# Editing a minibinder against a WXG100 family protein

The target was a WXG100 family type VII secretion target from Bacillota.

Target sequence: MAKTADEINADLKRLLGYAQDIQNLANKMGSIITNDYSESVKQLGTNWAGENGALMAQKAVNVGNDTAQNIQKLGECAKTVADIAKNLAVAEAKAAGLNVSV

Starting binder: DALAIAREQRKRVPKLFEETGPDLDEDDFAKAAKKADDDDDDDDDDDGAALLRVLKNLRALEKLAKKQKKQIKRALRILEKEEERLLQ

Backbone model:
């Protein structure tokens, strides 16, 4: 049995809510990278003189870069989830004979 | 059409999820932090504190990454069920 327009909208809103949550988490992680992690790495490189300090600071930079790439890919997942939810809403509306602006 | 596009997009999400594996080299930093704390040199308190701040930030990022992966898994299960319903 086909969904009503109200049911299609409610399901779309729920799924967009998941996408927003995923994006908000990615934004939080990006903020930690820019504001907290990068500063702590800078302090490490400044405060720990010598070869061991330089090596640890370089490792921390590499981990930060890898983490930033992972955060970006998780943000792409959020966008993809939102796009899927919109396409499913269009498919549900077509099956029900409705017009849905996306 | 829109359902076919949605099915192709859903196939891509597991690939993105798989590429974001949990390979943070936190263990190497934890070992280095223990070595720095074992040095009985009182004039290097800033070294240990800076390293501990790095570790604290890594743990915060790891917790958020776990939450995000959990939300992605939940969203994928919902999307898969909706696709199966439409295909009936």
């Amino acid at each position: 049995m086909a969904k009503t327009a109200d049911e299609i909208n409610a399901d779309l809103k729920r799924l967009l809510g998941y996408a927003q949550d995923i994006q908000n988490l990615a934004n939080k992680m990006g903020s930690i990278i820019t504001n907290d992690y990068s500063e702590s790495v800078k302090q490490l490189g400044t405060n720990w003189a010598g070869e061991n300090g330089a090596l640890m600071a370089q490792k921390a930079v590499n981990v930060g870069n890898d983490t930033a790439q992972n955060i970006q890919k998780l943000g792409e997942c959020a966008k993809t989830v939102a796009d899927i939810a919109k396409n499913l809403a269009v498919a549900e509306a077509k099956a029900a004979g409705l017009n849905v602006s996306v | 059409d829109a359902l076919a596009i949605a099915r192709e997009q859903r196939k891509r999400v597991p690939k993105l999820f798989e590429e974001t594996g949990p390979d943070l080299d936190e263990d190497d930093f934890a070992k280095a932090a223990k070595k720095a704390d074992d040095d009985d040199d009182d004039d290097d308190d800033d070294d240990g504190a800076a390293l501990l701040r790095v570790l604290k930030n890594l743990r915060a990022l790891e917790k958020l990454a776990k939450k995000q992966k959990k939300q992605i898994k939940r969203a994928l299960r919902i999307l898969e069920k909706e696709e199966e319903r439409l295909l009936q």

Every structure and binding outcome described here was computed, and none was measured in an experiment.

## Candidate 1: D1R and R53Q

With D1R and R53Q in the binder, computed binding went down, and the starting design was kept. R53, on the binder's third helix, had hydrogen-bonded to target Q43, whereas the shorter glutamine rested against target S40. Binder position 1 made no lasting contact in either form, so the lost hydrogen bond seemed the likelier cause, although neither edit was tested alone.

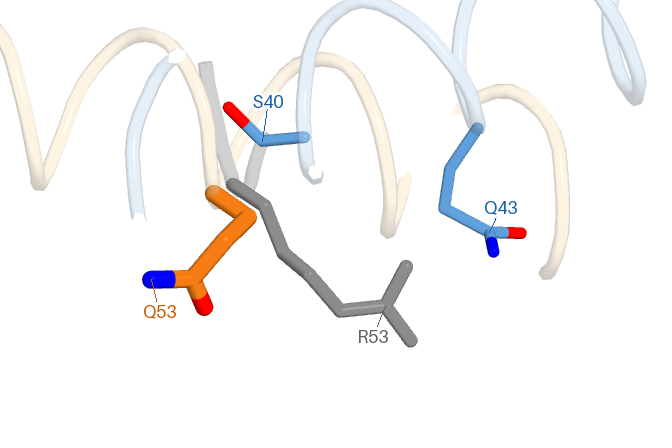
R53Q beside target S40 and Q43, with the old side chain gray, the new one orange and target residues blue. Dashes in these pictures mark polar contacts in a single prediction; the description keeps to bonds found in a majority of the models.

## Candidate 2: L79V and E82S

L79V and E82S raised computed binding, and both were carried forward. Near the end of the third helix, valine kept the leucine's contacts with target L15, I84 and L88. Binder E82 had formed a salt bridge with target K3, but sat close to the target's acidic D11 and E92. Serine instead hydrogen-bonded to E92 and lay against L88. Relief of charge repulsion may have outweighed the lost salt bridge, though the valine could also have contributed.

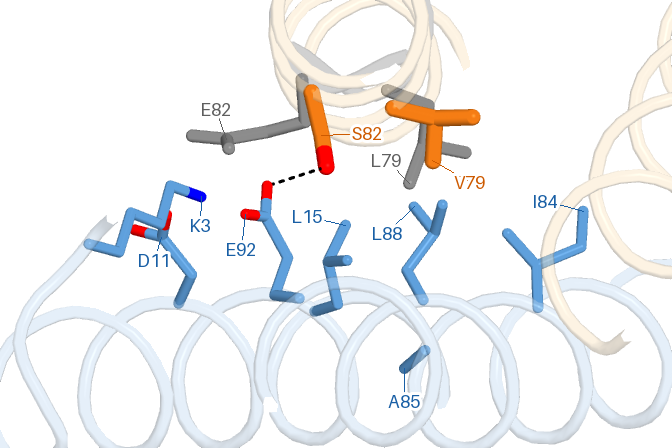
L79V and E82S among target K3, D11, L15, I84, L88 and E92.

## Candidate 3: A2E and L51F

A2E and L51F left computed binding about level with the best design so far, and neither was kept. On the first helix, glutamate gained a salt bridge to target K94 but lost the alanine's contact with target A91. On the third, phenylalanine reached target L44 and M56 as well as W48, which the leucine had already touched. The broader contact brought no evident net benefit.

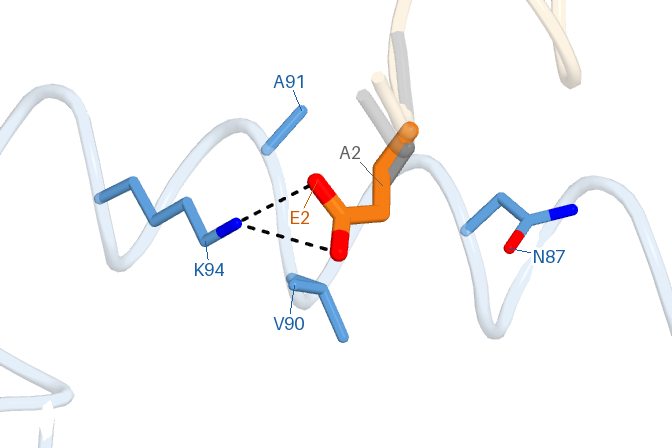
A2E with target N87, V90, A91 and K94.

## Candidate 4: T20M and Q68A

The pair T20M and Q68A was computed to be favorable and joined the best design so far. In the loop after the first helix, methionine retained the threonine's contacts with target N70 and L74 and added K73. On the third helix, alanine gave up the glutamine's packing and backbone hydrogen bond with target I22 but stayed against target L25 and L74.

Nearby, binder A65 now met target M29 and binder Q71 met I22; farther off, binder R12 formed a salt bridge with target E76. Removing a long polar side chain from a hydrophobic patch may have let the helix settle, but the two edits' shares were not separated.

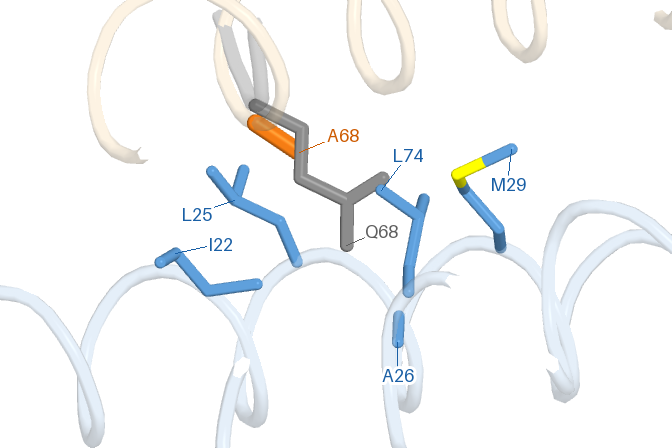
Q68A amid target I22, L25, A26, M29 and L74.

## Candidate 5: L51I and L61M

Computed binding hardly moved with L51I and L61M, so both leucines stayed. At binder position 51, contact shifted from target M56 to W48. Methionine at 61 covered target M29, I32, I33 and T67, as leucine had, and extended to Y37. These third-helix sites appeared to accept hydrophobic side chains of similar size.

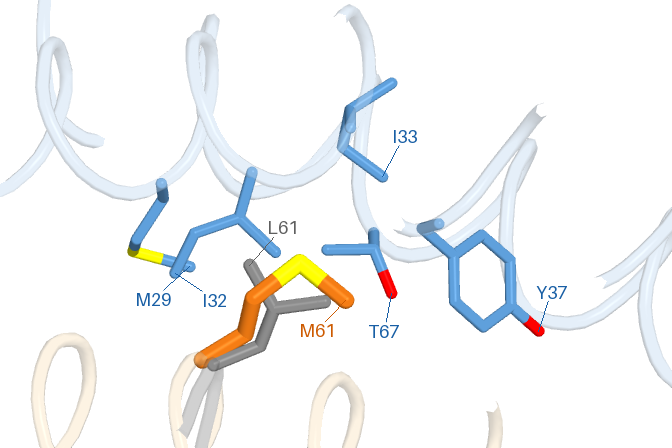
L61M against target M29, I32, I33, Y37 and T67.

## Candidate 6: M20S and A36K

M20S with A36K made little difference to computed binding and was set aside. Serine only grazed target N70, losing the methionine's packing against target K73 and L74. On the second helix, lysine touched target W48 as alanine had, while binder D28 gained a salt bridge to target K59. Either gains elsewhere compensated, or the methionine mattered less than its contacts suggested.

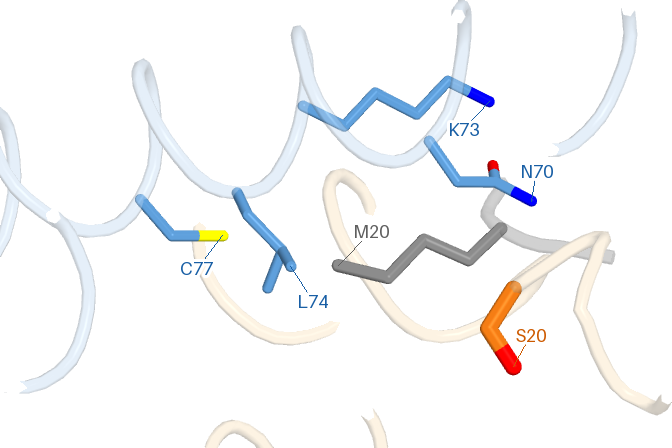
M20S near target N70, K73, L74 and C77.

## Candidate 7: V54T and R85N

V54T and R85N were computed to be roughly neutral and were not retained. Binder V54 had nestled among target Y37, S40, V41 and L44. Threonine, similar in shape but bearing a hydroxyl, kept Y37 and hydrogen-bonded to S40. Asparagine at binder position 85 lost the arginine's salt bridge with target E92, but also removed a positive charge beside target K3. Each edit plausibly traded one advantage for another.

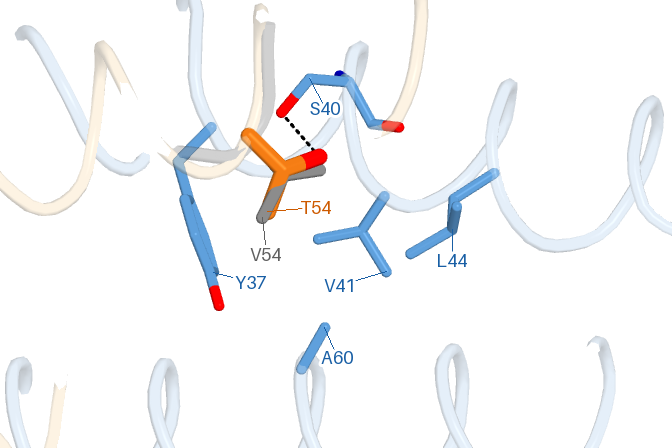
V54T with target Y37, S40, V41, L44 and A60.

## Candidate 8: F29D and E83I

After F29D and E83I, computed binding was about the same, and the best design so far stood. The second helix's F29 had lain against target M56 and A60, whereas aspartate found no stable partner. On the third helix, isoleucine packed against target L88, which the glutamate had only brushed. Hydrophobic contact gained at one site may have offset the loss at the other.

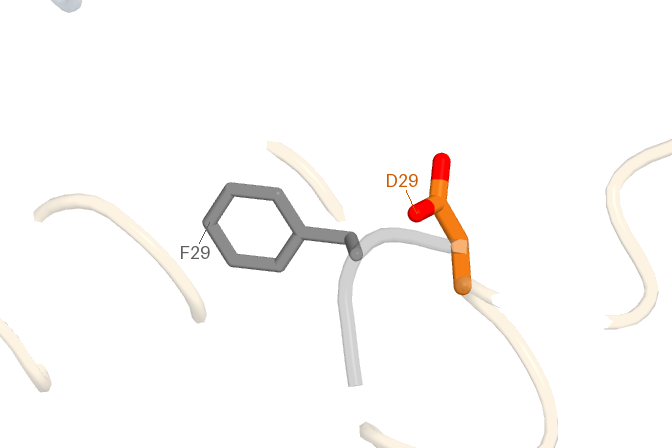
F29D, with the old binder laid onto the new pose and no target residue near enough to draw.

## Candidate 9: A6I and L86N

Computed binding fell with A6I and L86N, and both were dropped. Isoleucine on the first helix added target A91 to the alanine's contact with target L88, and neighboring contacts rearranged. Binder L86 had rested on target A91 and E92, but asparagine scarcely reached E92 and A95. Lost nonpolar packing at binder position 86, extra bulk at 6, or both could have been responsible.

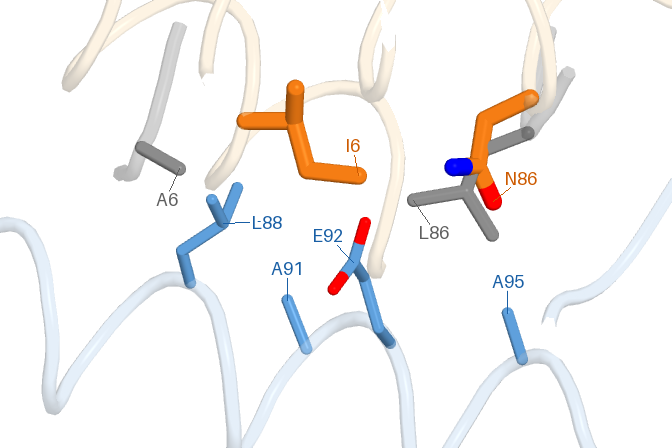
A6I and L86N near target L88, A91, E92 and A95, with the old binder laid onto the new pose.

## Candidate 10: Q9K and A50T

Q9K and A50T produced no clear change in computed binding and went no further. Lysine stayed against target D83 and I84, exchanging the glutamine's hydrogen bond to target N87 for a salt bridge with D83. Threonine kept the alanine's contacts with target Q43 and L44 and added a hydrogen bond to target N47. Polar groups must shed water to pair up, which may explain the lack of gain.

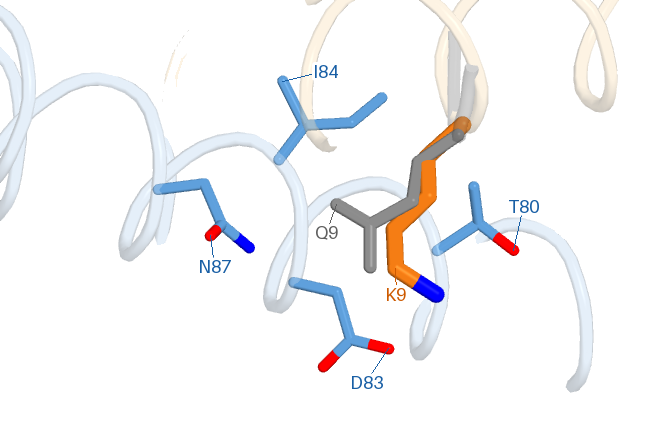
Q9K beside target T80, D83, I84 and N87.

## Candidate 11: D39N and A50E

With D39N and A50E, computed binding held steady, and neither edit was adopted. Binder D39, on the second helix, had been at the fringe of target N52, and asparagine made no persistent contact. Glutamate at 50 preserved packing with target Q43 and L44 and hydrogen-bonded to target N47. As with threonine, reaching N47 yielded no apparent advantage.

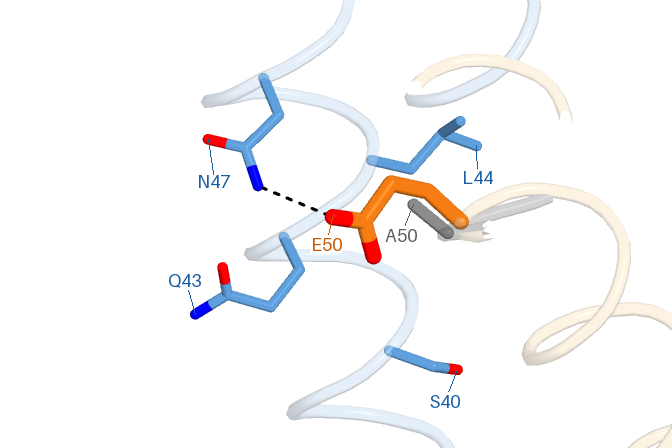
A50E with target S40, Q43, L44 and N47.

## Candidate 12: K67Q and I72V

Computed binding went up with K67Q and I72V, making this the best design so far. Both sat on the third helix. Glutamine lay against target L25 just as lysine had, while valine kept the isoleucine's contact with target I22 and lost that with C77. Less charge and bulk might have suited this hydrophobic stretch, but the contacts themselves did not explain the gain.

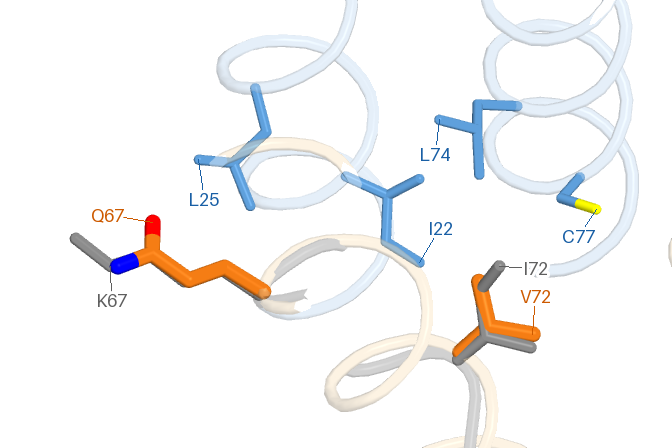
I72V and K67Q with target I22, L25, L74 and C77.

## Candidate 13: R10G and L24F

R10G and L24F had no appreciable effect on computed binding and were left behind. Binder position 10 only skimmed target I84, whether arginine or glycine. In the loop, phenylalanine turned the leucine's marginal contact with target V63 into definite packing. Any benefit may have been small, or offset by glycine's tendency to loosen a helix.

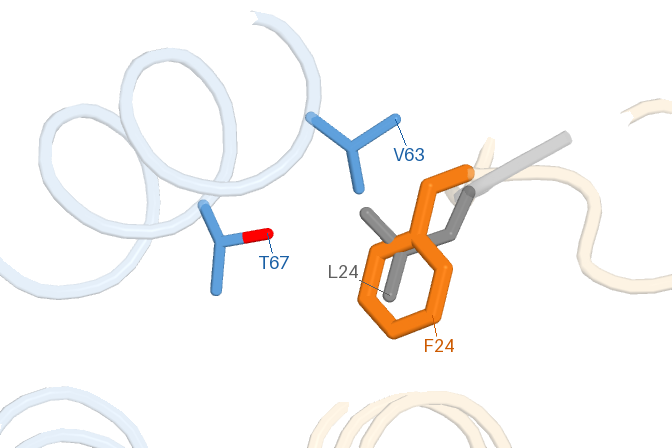
L24F next to target V63 and T67.

## Candidate 14: Q71K and R74K

The combination of Q71K and R74K was computed to be about neutral, leaving the best design so far in place. Lysine at binder position 71 kept target Y18 and I22, reached L25, and replaced a hydrogen bond to target D21 with a salt bridge. At 74, lysine leaned on Y18 as arginine had. The aliphatic stems of these side chains seemed largely interchangeable against the tyrosine.

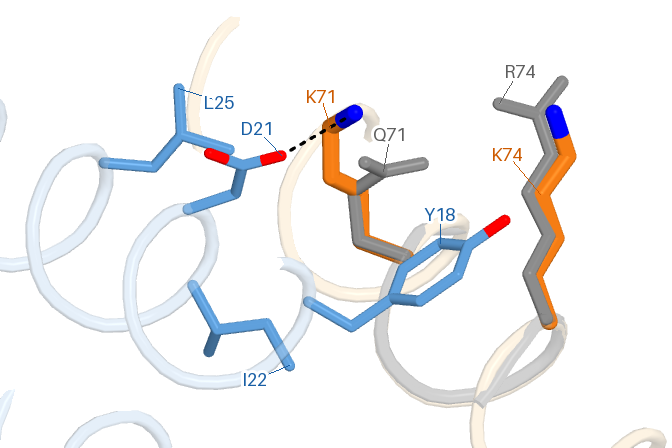
Q71K and R74K along target Y18, D21, I22 and L25.

## Candidate 15: A65L and Q71K

A65L paired with Q71K left computed binding essentially unchanged, and the pair was not kept. Leucine extended the alanine's contact with target M29 to target L74, and lysine again formed the salt bridge with target D21. Having appeared in two neutral candidates, that bridge looked no more useful than the glutamine's hydrogen bond.

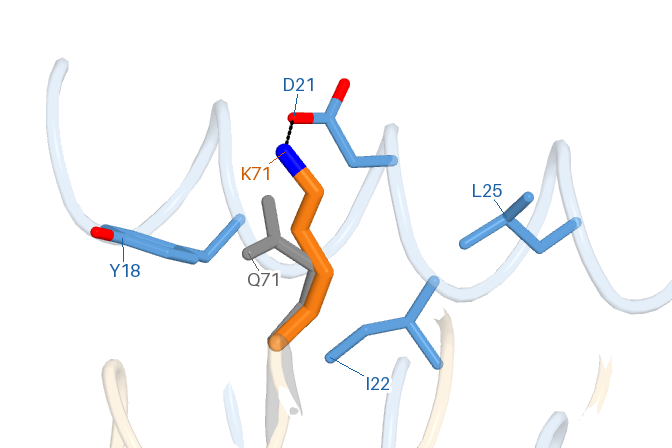
Q71K with target Y18, D21, I22 and L25.

## Candidate 16: A6L and V79I

A6L and V79I were computed to be unfavorable and were discarded. Leucine touched target N87 as well as L88, but binder A2 lost its contacts with target N87, V90 and A91. Isoleucine at 79 kept the valine's contacts with target L15 and I84 but lost L88. As with A6I, added bulk may have displaced the start of the first helix, though a second edit again clouded the cause.

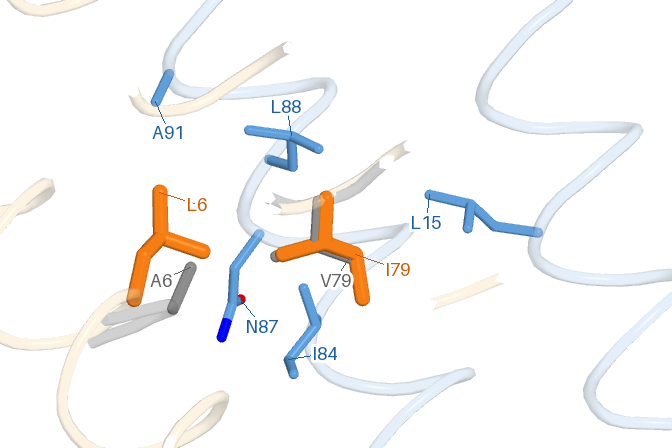
V79I and A6L among target L15, I84, N87, L88 and A91.

## The final design and what the target favors

Candidate 12 was the best overall, carrying T20M, K67Q, Q68A, I72V, L79V and E82S. Its computed binding was far above that of the starting design, and its interface was predicted with confidence.

Final binder: DALAIAREQRKRVPKLFEEMGPDLDEDDFAKAAKKADDDDDDDDDDDGAALLRVLKNLRALEKLAKQAKKQVKRALRIVEKSEERLLQ

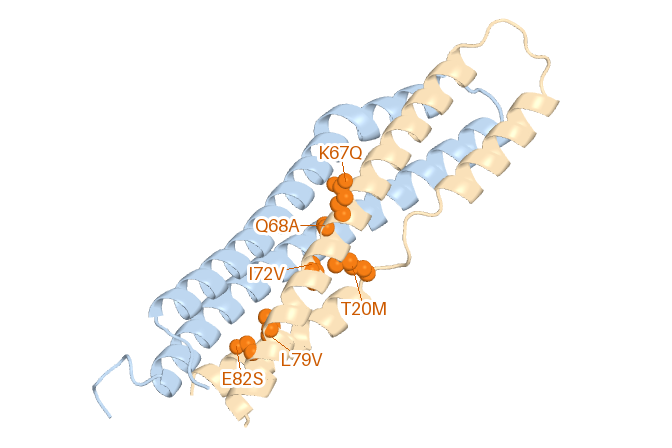
The final complex, with the target pale blue, the binder pale orange and side chains that differ from the start as orange spheres.

The binder's third helix carried most of the modelled interface. Its V54 and L58 met target Y37, L61 and L64 met target M29, A68 met target L25 and L74, V72 met target I22, and I78 and V79 met target L15. The predictions favored a largely hydrophobic face here, with compact side chains at binder positions 68, 72 and 79 and neutral polar ones at 67 and 82. The first helix added a second strip of contact, from binder A2 against target A91 to binder L16 against target C77.

The predictions also favored keeping a small residue at binder position 6, arginine at 53 within reach of target Q43, and a nonpolar side chain at 86. They argued against bulk at 6 and an acidic residue at 82, beside target D11 and E92. New salt bridges from binder positions 2, 9 and 71, and larger hydrophobic groups at 24, 51 and 65, brought no clear computed gain. Because every edit came in a pair, these single-position preferences remained inferences, but together they favored close fit and less charge conflict over simply adding contacts.